Interviewer: The target is a bacterial ribosomal subunit interface protein, with this sequence: MSIHLEFKNVRNSEAVTTHVHELFRELIQITEDRFAFHVSMSKLNEQHQVHINCTYNQKKLASSAEHVNLYKALSKGVDAMRTQVIRKSKQARAA

The starting minibinder is: SLLAKSRRLLRKLQRAAKKAKGKRAKRKLIRKTRVFIRKVKRINRRLYNLKQASSSSINKKEIQDLKYDIFSVQWGAEEIVADAQ

A model of the two together, with the target as the first chain:
């Protein structure tokens, strides 16, 4: 199990779950499914907040995004995590 | 397709409004259904206009943004249907 979802004050939805897995497809390929991602989705004052955490090669990576549209918050959060993972992946190869 | 899912949700909203117990609940569901239709029509029109324009790089990002707008509207309609049951 590579992606762990937590719905905090947000309706659990199979459509959202399916979309999160689609968003993570490239990340799972890059990391060869060796690392777990924790995705927390919450709602506060009409804003959706997404927090993503991963312990990647003993380093703690985290991203967060906020948007009134949950799907946009998820996309922004995953994009930020992907950038961090790619950067760390390049550093590991150079070492 | 996005249109097919939106049409299914519209039918579910209309059925929920028909089965609503009480005039207030029925009026609320009819109002929410009209808002849903308006939002879907507006986003679909914007998406159609962008696909007719020829600027591919800007259009890709804006088309994805509009798809997320439709996903969010559909997700909200699913919540309304679930709450009405």
């Amino acid at each position: 199990m590579s992606i762990h979802l937590e719905f905090k004050n947000v309706r659990n939805s199979e459509a959202v779950t399916t979309h999160v897995h689609e968003l993570f497809r490239e990340l799972i390929q890059i990391t060869e499914d060796r690392f777990a991602f924790h995705v927390s989705m919450s709602k506060l004052n009409e804003q959706h907040q997404v927090h993503i955490n991963c312990t990647y090669n003993q380093k703690k990576l985290a991203s967060s995004a906020e948007h009134v549209n949950l799907y946009k918050a998820l996309s922004k959060g995953v994009d930020a995590m992907r950038t961090q993972v790619i950067r760390k992946s390049k550093q590991a190869r150079a070492a | 397709s996005l249109l097919a899912k939106s049409r299914r949700l519209l039918r579910k909203l209309q059925r929920a409004a028909k089965k609503a117990k009480g005039k207030r609940a029925k009026r609320k569901l009819i109002r929410k259904t009209r808002v849903f239709i308006r939002k879907v029509k507006r986003i679909n029109r914007r998406l159609y206009n962008l696909k007719q324009a020829s600027s591919s790089s800007i259009n890709k990002k804006e088309i994805q943004d509009l798809k997320y707008d439709i996903f969010s509207v559909q997700w909200g309609a699913e919540e309304i249907v679930a709450d009405a049951q």

Designer: The structures and all effects on binding are a model's predictions, plausible perhaps, but never measured.

Interviewer: The first trial is Glu78→Leu, in the binder's third helix. What happens?

Designer: It is inferior by the score. A greasy side chain replaces an acid, but neither version has a reliable placement on the target, so contacts cannot explain the result. The starting design remains the current lead.

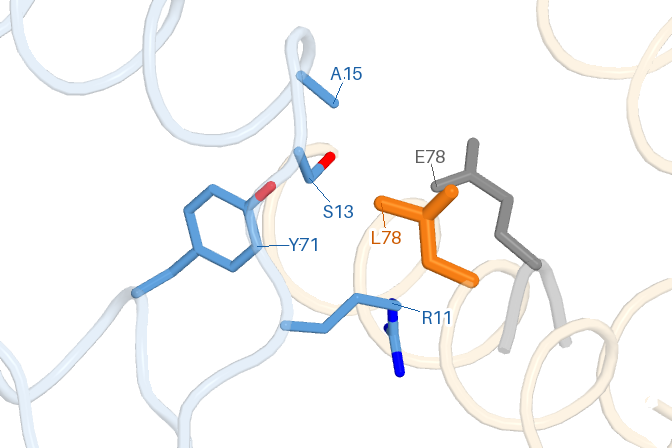
Glu78→Leu near target Arg11, Ser13, Ala15 and Tyr71, with the old side chain gray, the new one orange and target residues blue. These views use one predicted model apiece and draw its polar contacts as dashes; the discussion ignores those that don't recur across predictions.

Interviewer: What about Asp65→Asn + Phe71→Thr + Glu78→Gln + Glu79→His, all in that helix?

Designer: The calculation disfavors the set. It removes three negative charges and an aromatic ring, and the binder's position stays uncertain. None of these substitutions is kept.

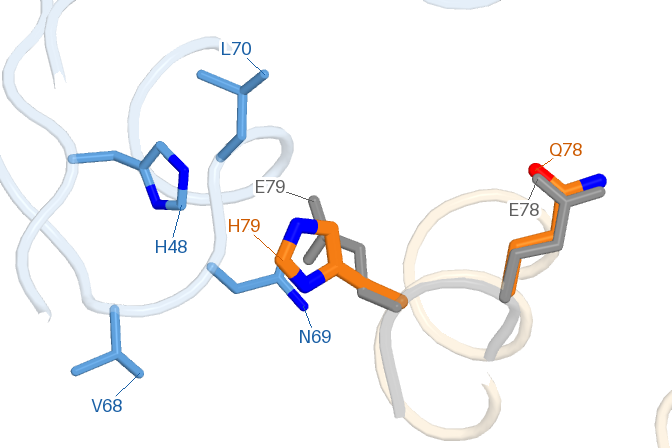
Glu79→His and Glu78→Gln, the old binder overlaid on the new pose, with target His48, Val68, Asn69 and Leu70.

Interviewer: And Tyr68→Phe, also in the third helix?

Designer: Predicted affinity falls. Removing the hydroxyl leaves a ring of similar bulk, and the model still cannot place the binder with confidence. Tyr68 stays.

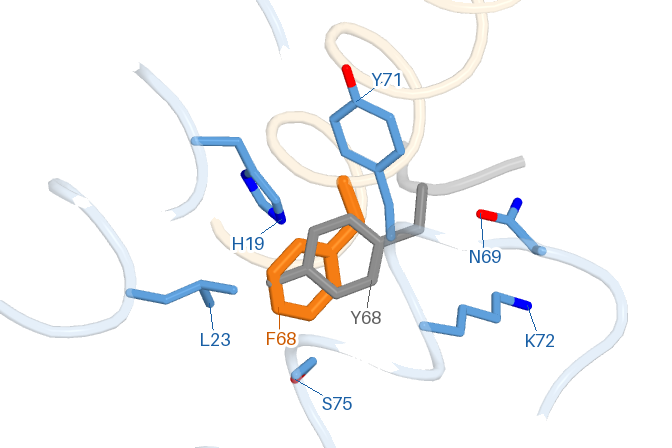
Tyr68→Phe with target His19, Leu23, Asn69, Tyr71, Lys72 and Ser75.

Interviewer: How does Tyr68→Asp fare?

Designer: It is far superior by the score and becomes the current lead. A well-defined complex appears. Asp68 rests against target Tyr71 and Lys72 and hydrogen-bonds to target Ser75, while its backbone bonds to target Asn69. A short acid plausibly suits this polar spot beside a lysine better than either ring does.

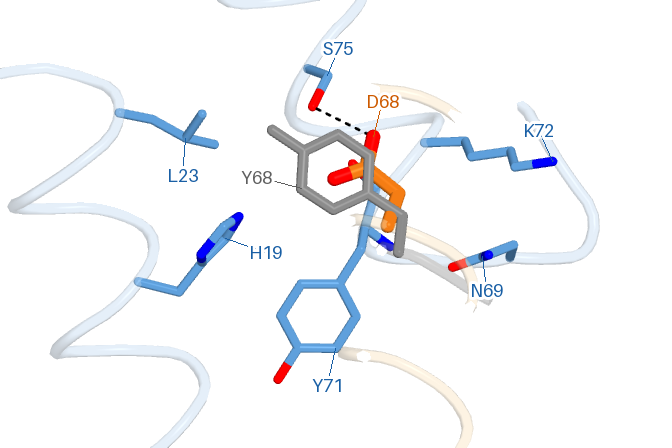
Tyr68→Asp with target His19, Leu23, Asn69, Tyr71, Lys72 and Ser75.

Interviewer: Next is Ser54→Thr + Phe71→Tyr + Ser72→Glu + Trp75→His, the first in a loop and the rest in the third helix.

Designer: Together they are predicted to strengthen binding, and all four carry forward. Position 54 stays out of contact. Binder Tyr71 keeps the phenylalanine's packing on target His19 and Tyr71, adds Ala15 and Thr18, and hydrogen-bonds to Glu22. Binder Glu72 leans on target Asn69 and Tyr71, which the serine only grazed, and bonds to Asn69.

Binder His75 gives up the tryptophan's packing on target Val10, Arg11, Val16 and Leu70, but hydrogen-bonds to Ser13, Tyr71 and the Arg11 backbone. Meanwhile, binder Asp68 trades its bond to target Asn69 for one to His19. The richer polar network may help, though no single substitution can take the credit.

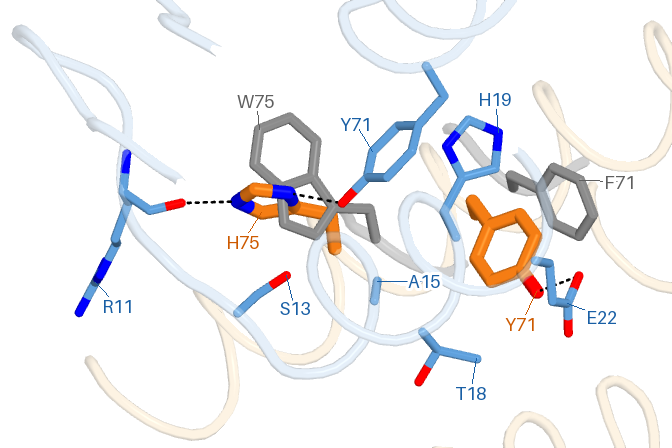
Trp75→His and Phe71→Tyr with target Arg11, Ser13, Ala15, Thr18, His19, Glu22 and Tyr71.

Interviewer: What does His75→Val do?

Designer: Predicted affinity falls sharply, and the binder loses its defined placement. Valine's short, nonpolar side chain cannot reproduce the histidine's hydrogen bonds to target Ser13 and Tyr71, which is a likely reason. His75 stays.

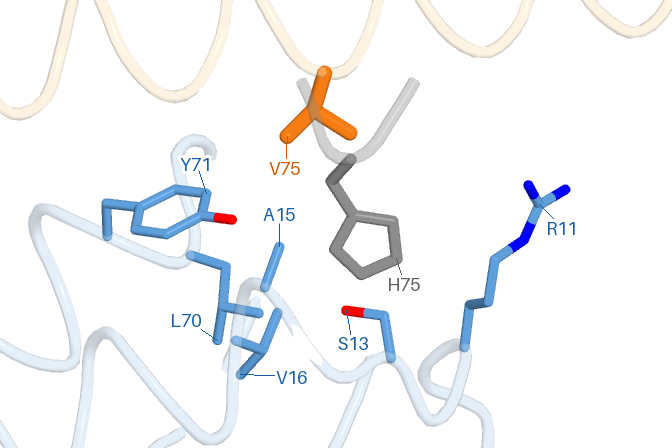
His75→Val with target Arg11, Ser13, Ala15, Val16, Leu70 and Tyr71.

Interviewer: And Asp69→Phe + Tyr71→Lys, in the same helix?

Designer: The score is about level, so the current lead stands. Binder Asp69 has a hydrogen bond to target Asn69 and a salt bridge to Lys72, whereas phenylalanine only brushes Asn69. Binder Lys71 still lies along target Ala15, His19 and Tyr71, and bonds to Thr18 instead of Glu22, so its long chain may partly stand in for the ring. New contacts elsewhere, including a salt bridge from binder Lys41 to target Glu14, may offset the losses.

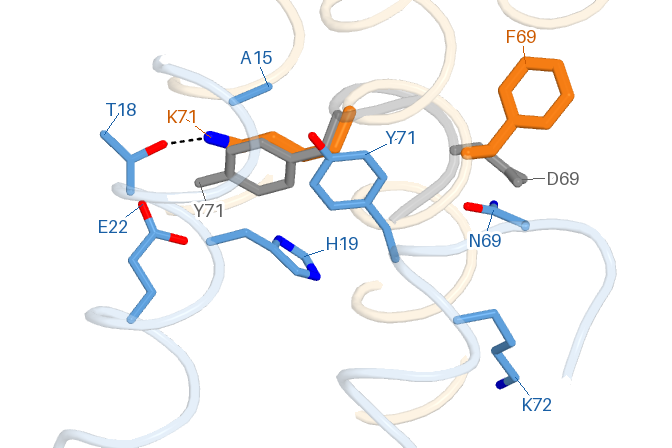
Tyr71→Lys and Asp69→Phe with target Ala15, Thr18, His19, Glu22, Asn69, Tyr71 and Lys72.

Interviewer: What comes of Asp68→Tyr, which restores the starting residue?

Designer: It is strongly disfavored by the calculation and is dropped. The aspartate's hydrogen bonds to target His19 and Ser75 go, along with any dependable docking. Even with different neighbors in the binder, a large ring seems a poor fit here.

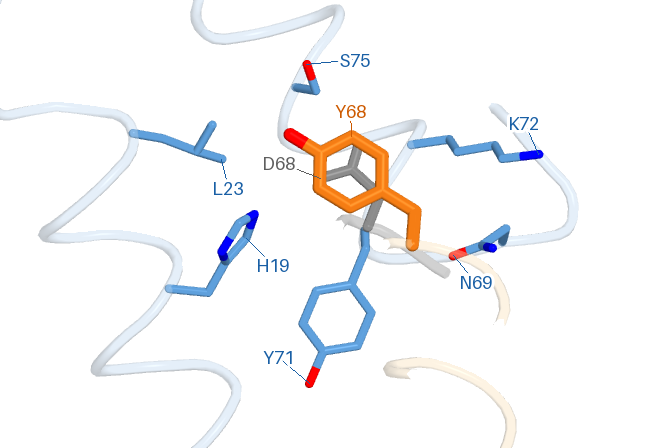
Asp68→Tyr with target His19, Leu23, Asn69, Tyr71, Lys72 and Ser75.

Interviewer: Take Gln64→Leu + Asp68→Pro + Glu78→Phe + Asp83→Asn, spread along the third helix.

Designer: That set is predicted to weaken binding greatly and is discarded. In the current lead, Gln64 touches target Leu23, Asp68 bonds to target His19 and Ser75, Glu78 bonds to the target backbone at Glu14 and Ala15, and Asp83 pairs with target Arg11. Afterward, no clear complex remains. Three acids vanish and proline may distort the helix, but these effects cannot be separated.

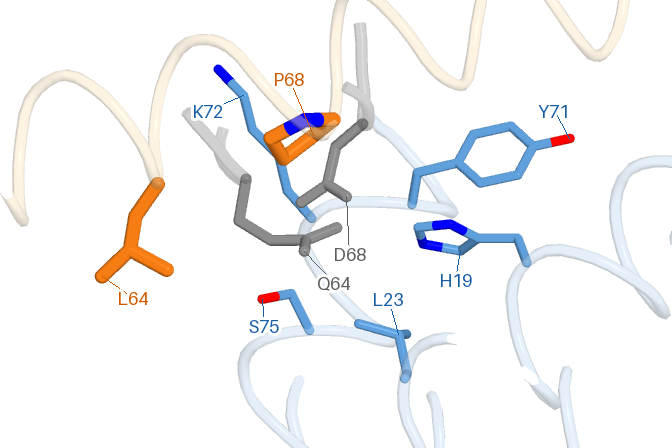
Asp68→Pro and Gln64→Leu with target His19, Leu23, Tyr71, Lys72 and Ser75.

Interviewer: How about Arg24→Ser + Lys67→Asn, in the second and third helices?

Designer: The calculation favors the pair, making this the current lead. Neither old residue holds a lasting contact, nor does Ser24, and Asn67 merely skims target His19 and Glu22. Elsewhere, binder Lys41 gains a salt bridge to target Glu14, and binder Tyr48 and Tyr71 settle against target Glu22, while binder His75 loses its bond to the target's Arg11 backbone. The benefit may be indirect.

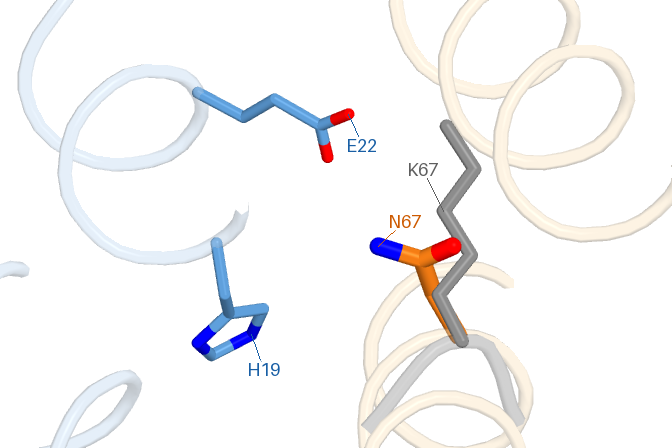
Lys67→Asn with target His19 and Glu22.

Interviewer: What is the effect of Tyr71→Gln in the binder?

Designer: It is far inferior by the score, so tyrosine stays. Glutamine keeps contact with target His19 and Tyr71 but loses Ala15, Thr18 and Glu22. The salt bridge from binder Lys41 to target Glu14 also goes. Since the lysine variant holds on to Ala15 and Thr18, coverage of this target helix may matter more than having a ring.

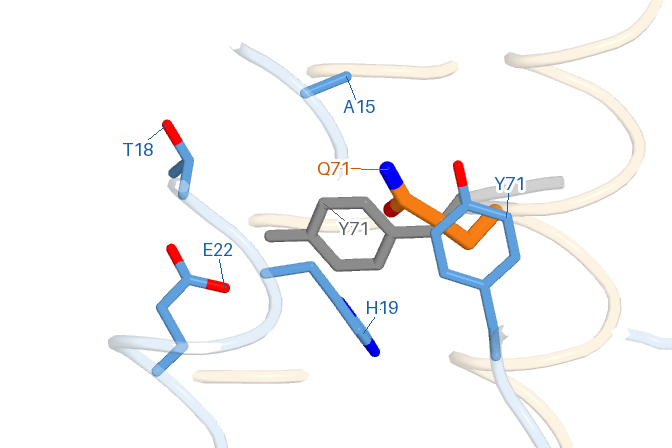
Tyr71→Gln with target Ala15, Thr18, His19, Glu22 and Tyr71.

Interviewer: And Lys39→Ala, in the second helix?

Designer: Predicted affinity rises, and this becomes the current lead. Neither residue makes steady contact with the target. Binder Glu78 gains packing on target Glu14, and binder Glu79 loses a salt bridge to target Arg11. Alanine generally suits helices, but the contacts offer no clear explanation.

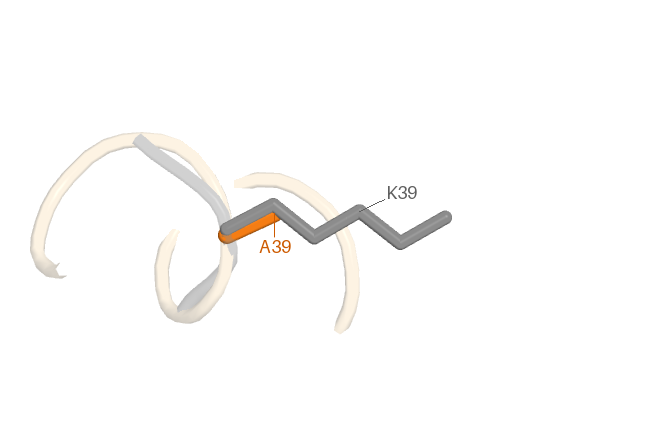
Lys39→Ala, with no target residue close enough to be drawn.

Interviewer: Now Asp68→Ser + Asp69→His + Gln74→Glu + His75→Leu, all in the third helix?

Designer: Predicted affinity falls steeply, and the set is left behind. The model no longer settles on a complex. Gone are the links from Asp68 to target His19, Asp69 to target Asn69 and Lys72, Gln74 to target Ala15, and His75 to target Ser13 and Tyr71. Losing so many polar partners could explain it, without singling out any one.

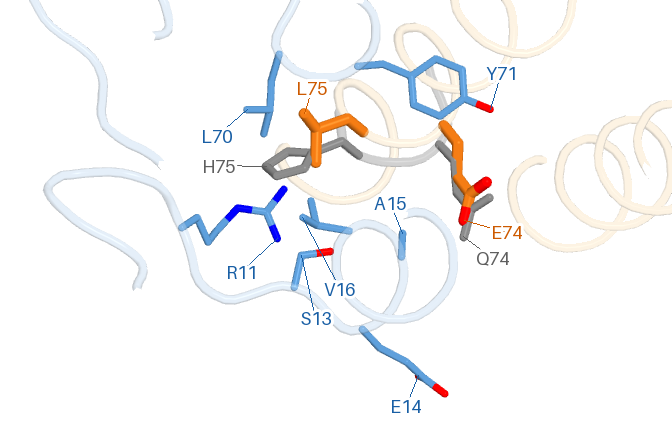
His75→Leu and Gln74→Glu with target Arg11, Ser13, Glu14, Ala15, Val16, Leu70 and Tyr71.

Interviewer: What about His75→Tyr alone?

Designer: The calculation disfavors it heavily, so histidine is retained. Tyrosine packs against target Arg11, Ser13, Val16 and Tyr71 and hydrogen-bonds with Arg11, but lacks the histidine's bonds to Ser13 and Tyr71. Binder Glu78 also loses its hold on target Glu14, and binder Asp83 its salt bridge to target Arg11. The extra packing apparently fails to repay those losses.

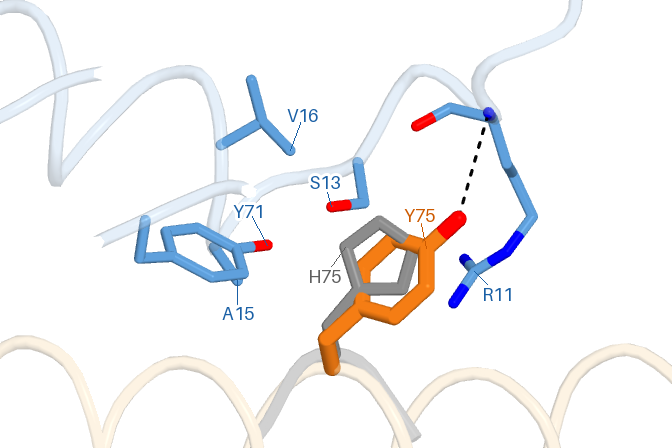
His75→Tyr with target Arg11, Ser13, Ala15, Val16 and Tyr71.

Interviewer: And Asp83→Glu, near the binder's C-terminus?

Designer: Predicted affinity is essentially unchanged, and Asp83 stays. Both acids form the salt bridge with target Arg11, whose long, flexible side chain can probably accommodate either length.

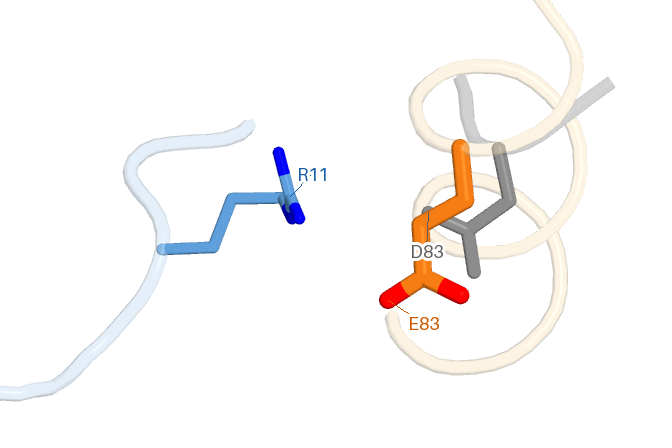
Asp83→Glu with target Arg11.

Interviewer: How does Asp68→Gly compare?

Designer: It is inferior by the score and is not kept. Glycine makes a backbone hydrogen bond to target Asn69, but loses the aspartate's bond to His19 and its packing on Tyr71 and Lys72. The salt bridge from binder Asp65 to target Lys72 goes too. This suggests that aspartate contributes useful contacts of its own, beyond simply being smaller than tyrosine.

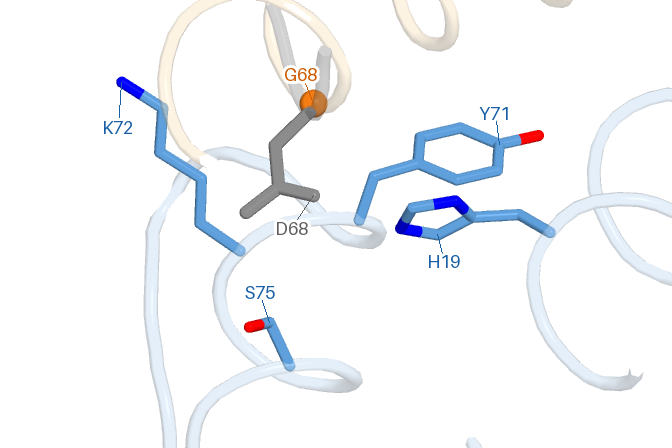
Asp68→Gly with target His19, Tyr71, Lys72 and Ser75.

Interviewer: Consider Lys41→Gly + Tyr71→Phe + Gln74→Asn + Glu78→Lys, across the second and third helices.

Designer: They are predicted to weaken binding considerably, and none carries forward. Gly41 cannot form the salt bridge to target Glu14. Binder Phe71 touches only target His19 and Tyr71, and the shorter Asn74 loses target Ala15. Lys78 hardly meets that alanine, whereas Glu78 bonds to target Ser13 and the backbone of Glu14 and Ala15.

Lysine might look a better neighbor for target Glu14, but the start of a helix exposes backbone NH groups that welcome an acid. That may matter here, although the substitutions are not isolated.

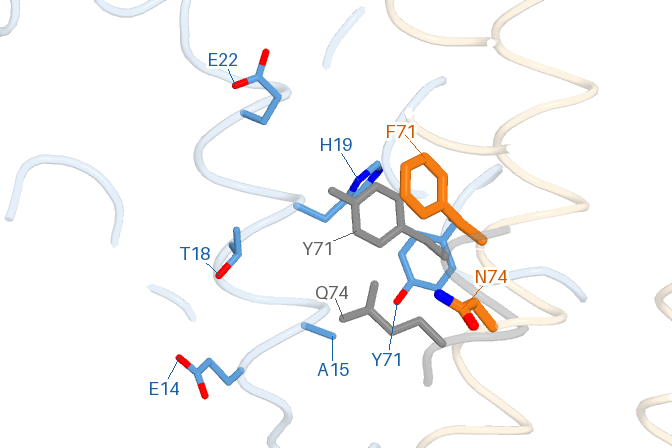
Tyr71→Phe and Gln74→Asn with target Glu14, Ala15, Thr18, His19, Glu22 and Tyr71.

Interviewer: What about Asn67→Tyr + His75→Phe, both in the third helix?

Designer: By the score the pair is much inferior, and the current lead holds. The binder's placement becomes uncertain. Asn67 has only a glancing contact with target Glu22 to lose, while Phe75 cannot make the histidine's hydrogen bonds to target Ser13 and Tyr71. That fits the other results at 75, though added bulk at 67 could also contribute.

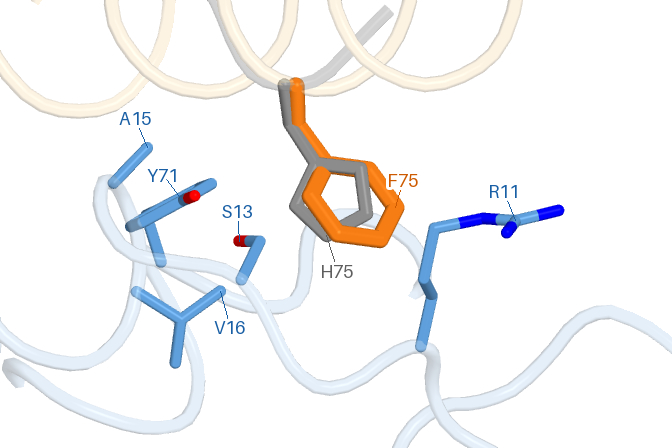
His75→Phe with target Arg11, Ser13, Ala15, Val16 and Tyr71.

Interviewer: And Ser24→Arg + Tyr71→Phe, in the second and third helices?

Designer: The calculation shows no clear preference, so neither is adopted. Position 24 again makes no lasting contact. Binder Phe71 loses the hydrogen bond to target Glu22 but preserves the packing on Ala15, Thr18, His19 and Tyr71. The hydroxyl therefore looks dispensable when that packing survives, unless Arg24 masks a cost.

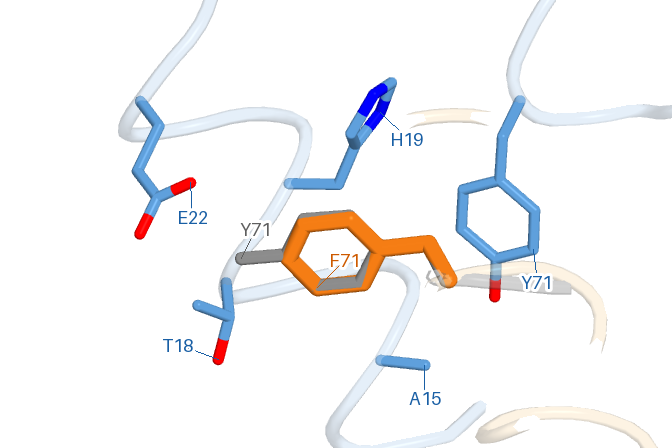
Tyr71→Phe with target Ala15, Thr18, His19, Glu22 and Tyr71.

Interviewer: Which design is best overall?

Designer: The one reached with Lys39→Ala. It carries Arg24→Ser + Lys39→Ala + Ser54→Thr + Lys67→Asn + Tyr68→Asp + Phe71→Tyr + Ser72→Glu + Trp75→His. It is far superior to the start by the score, and its interface is confidently predicted.

Its sequence is: SLLAKSRRLLRKLQRAAKKAKGKSAKRKLIRKTRVFIRAVKRINRRLYNLKQATSSSINKKEIQDLNDDIYEVQHGAEEIVADAQ

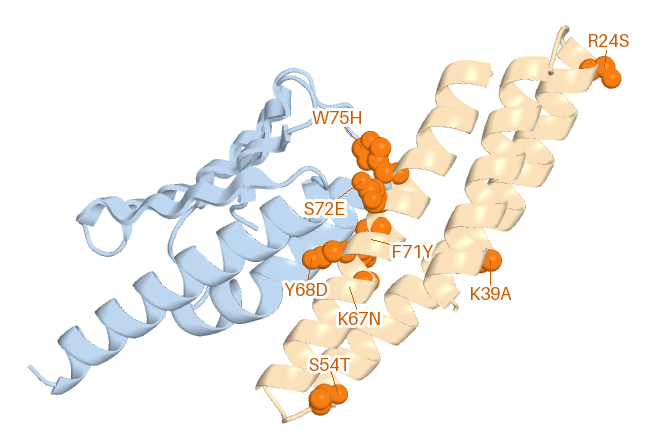
The final complex, with the target pale blue, the binder pale orange and side chains that differ from the start as orange spheres.

Interviewer: What does this target want from a binder?

Designer: The predictions favor a helix with well-placed polar groups around a small packing patch. Three binder positions stand out. At 68 they favor aspartate, bonding to target His19 beside Lys72. At 75 they favor histidine, bonding to target Ser13 and Tyr71. At 71 they favor a side chain that covers target Ala15, Thr18, His19 and Tyr71. Tyrosine does this, and phenylalanine or lysine appears tolerable in some combinations.

The supporting contacts are less well isolated. Binder Asp65 and Asp69 pair with target Lys72, an acid at 83 with target Arg11, and binder Glu78 caps the target helix at Glu14 and Ala15. From the second helix, binder Lys41 pairs with target Glu14, and binder Tyr48 meets target Glu22 and Arg25.

The predictions argue against aromatic rings or glycine at 68, glutamine at 71, valine or tyrosine at 75, and stripping several polar contacts at once.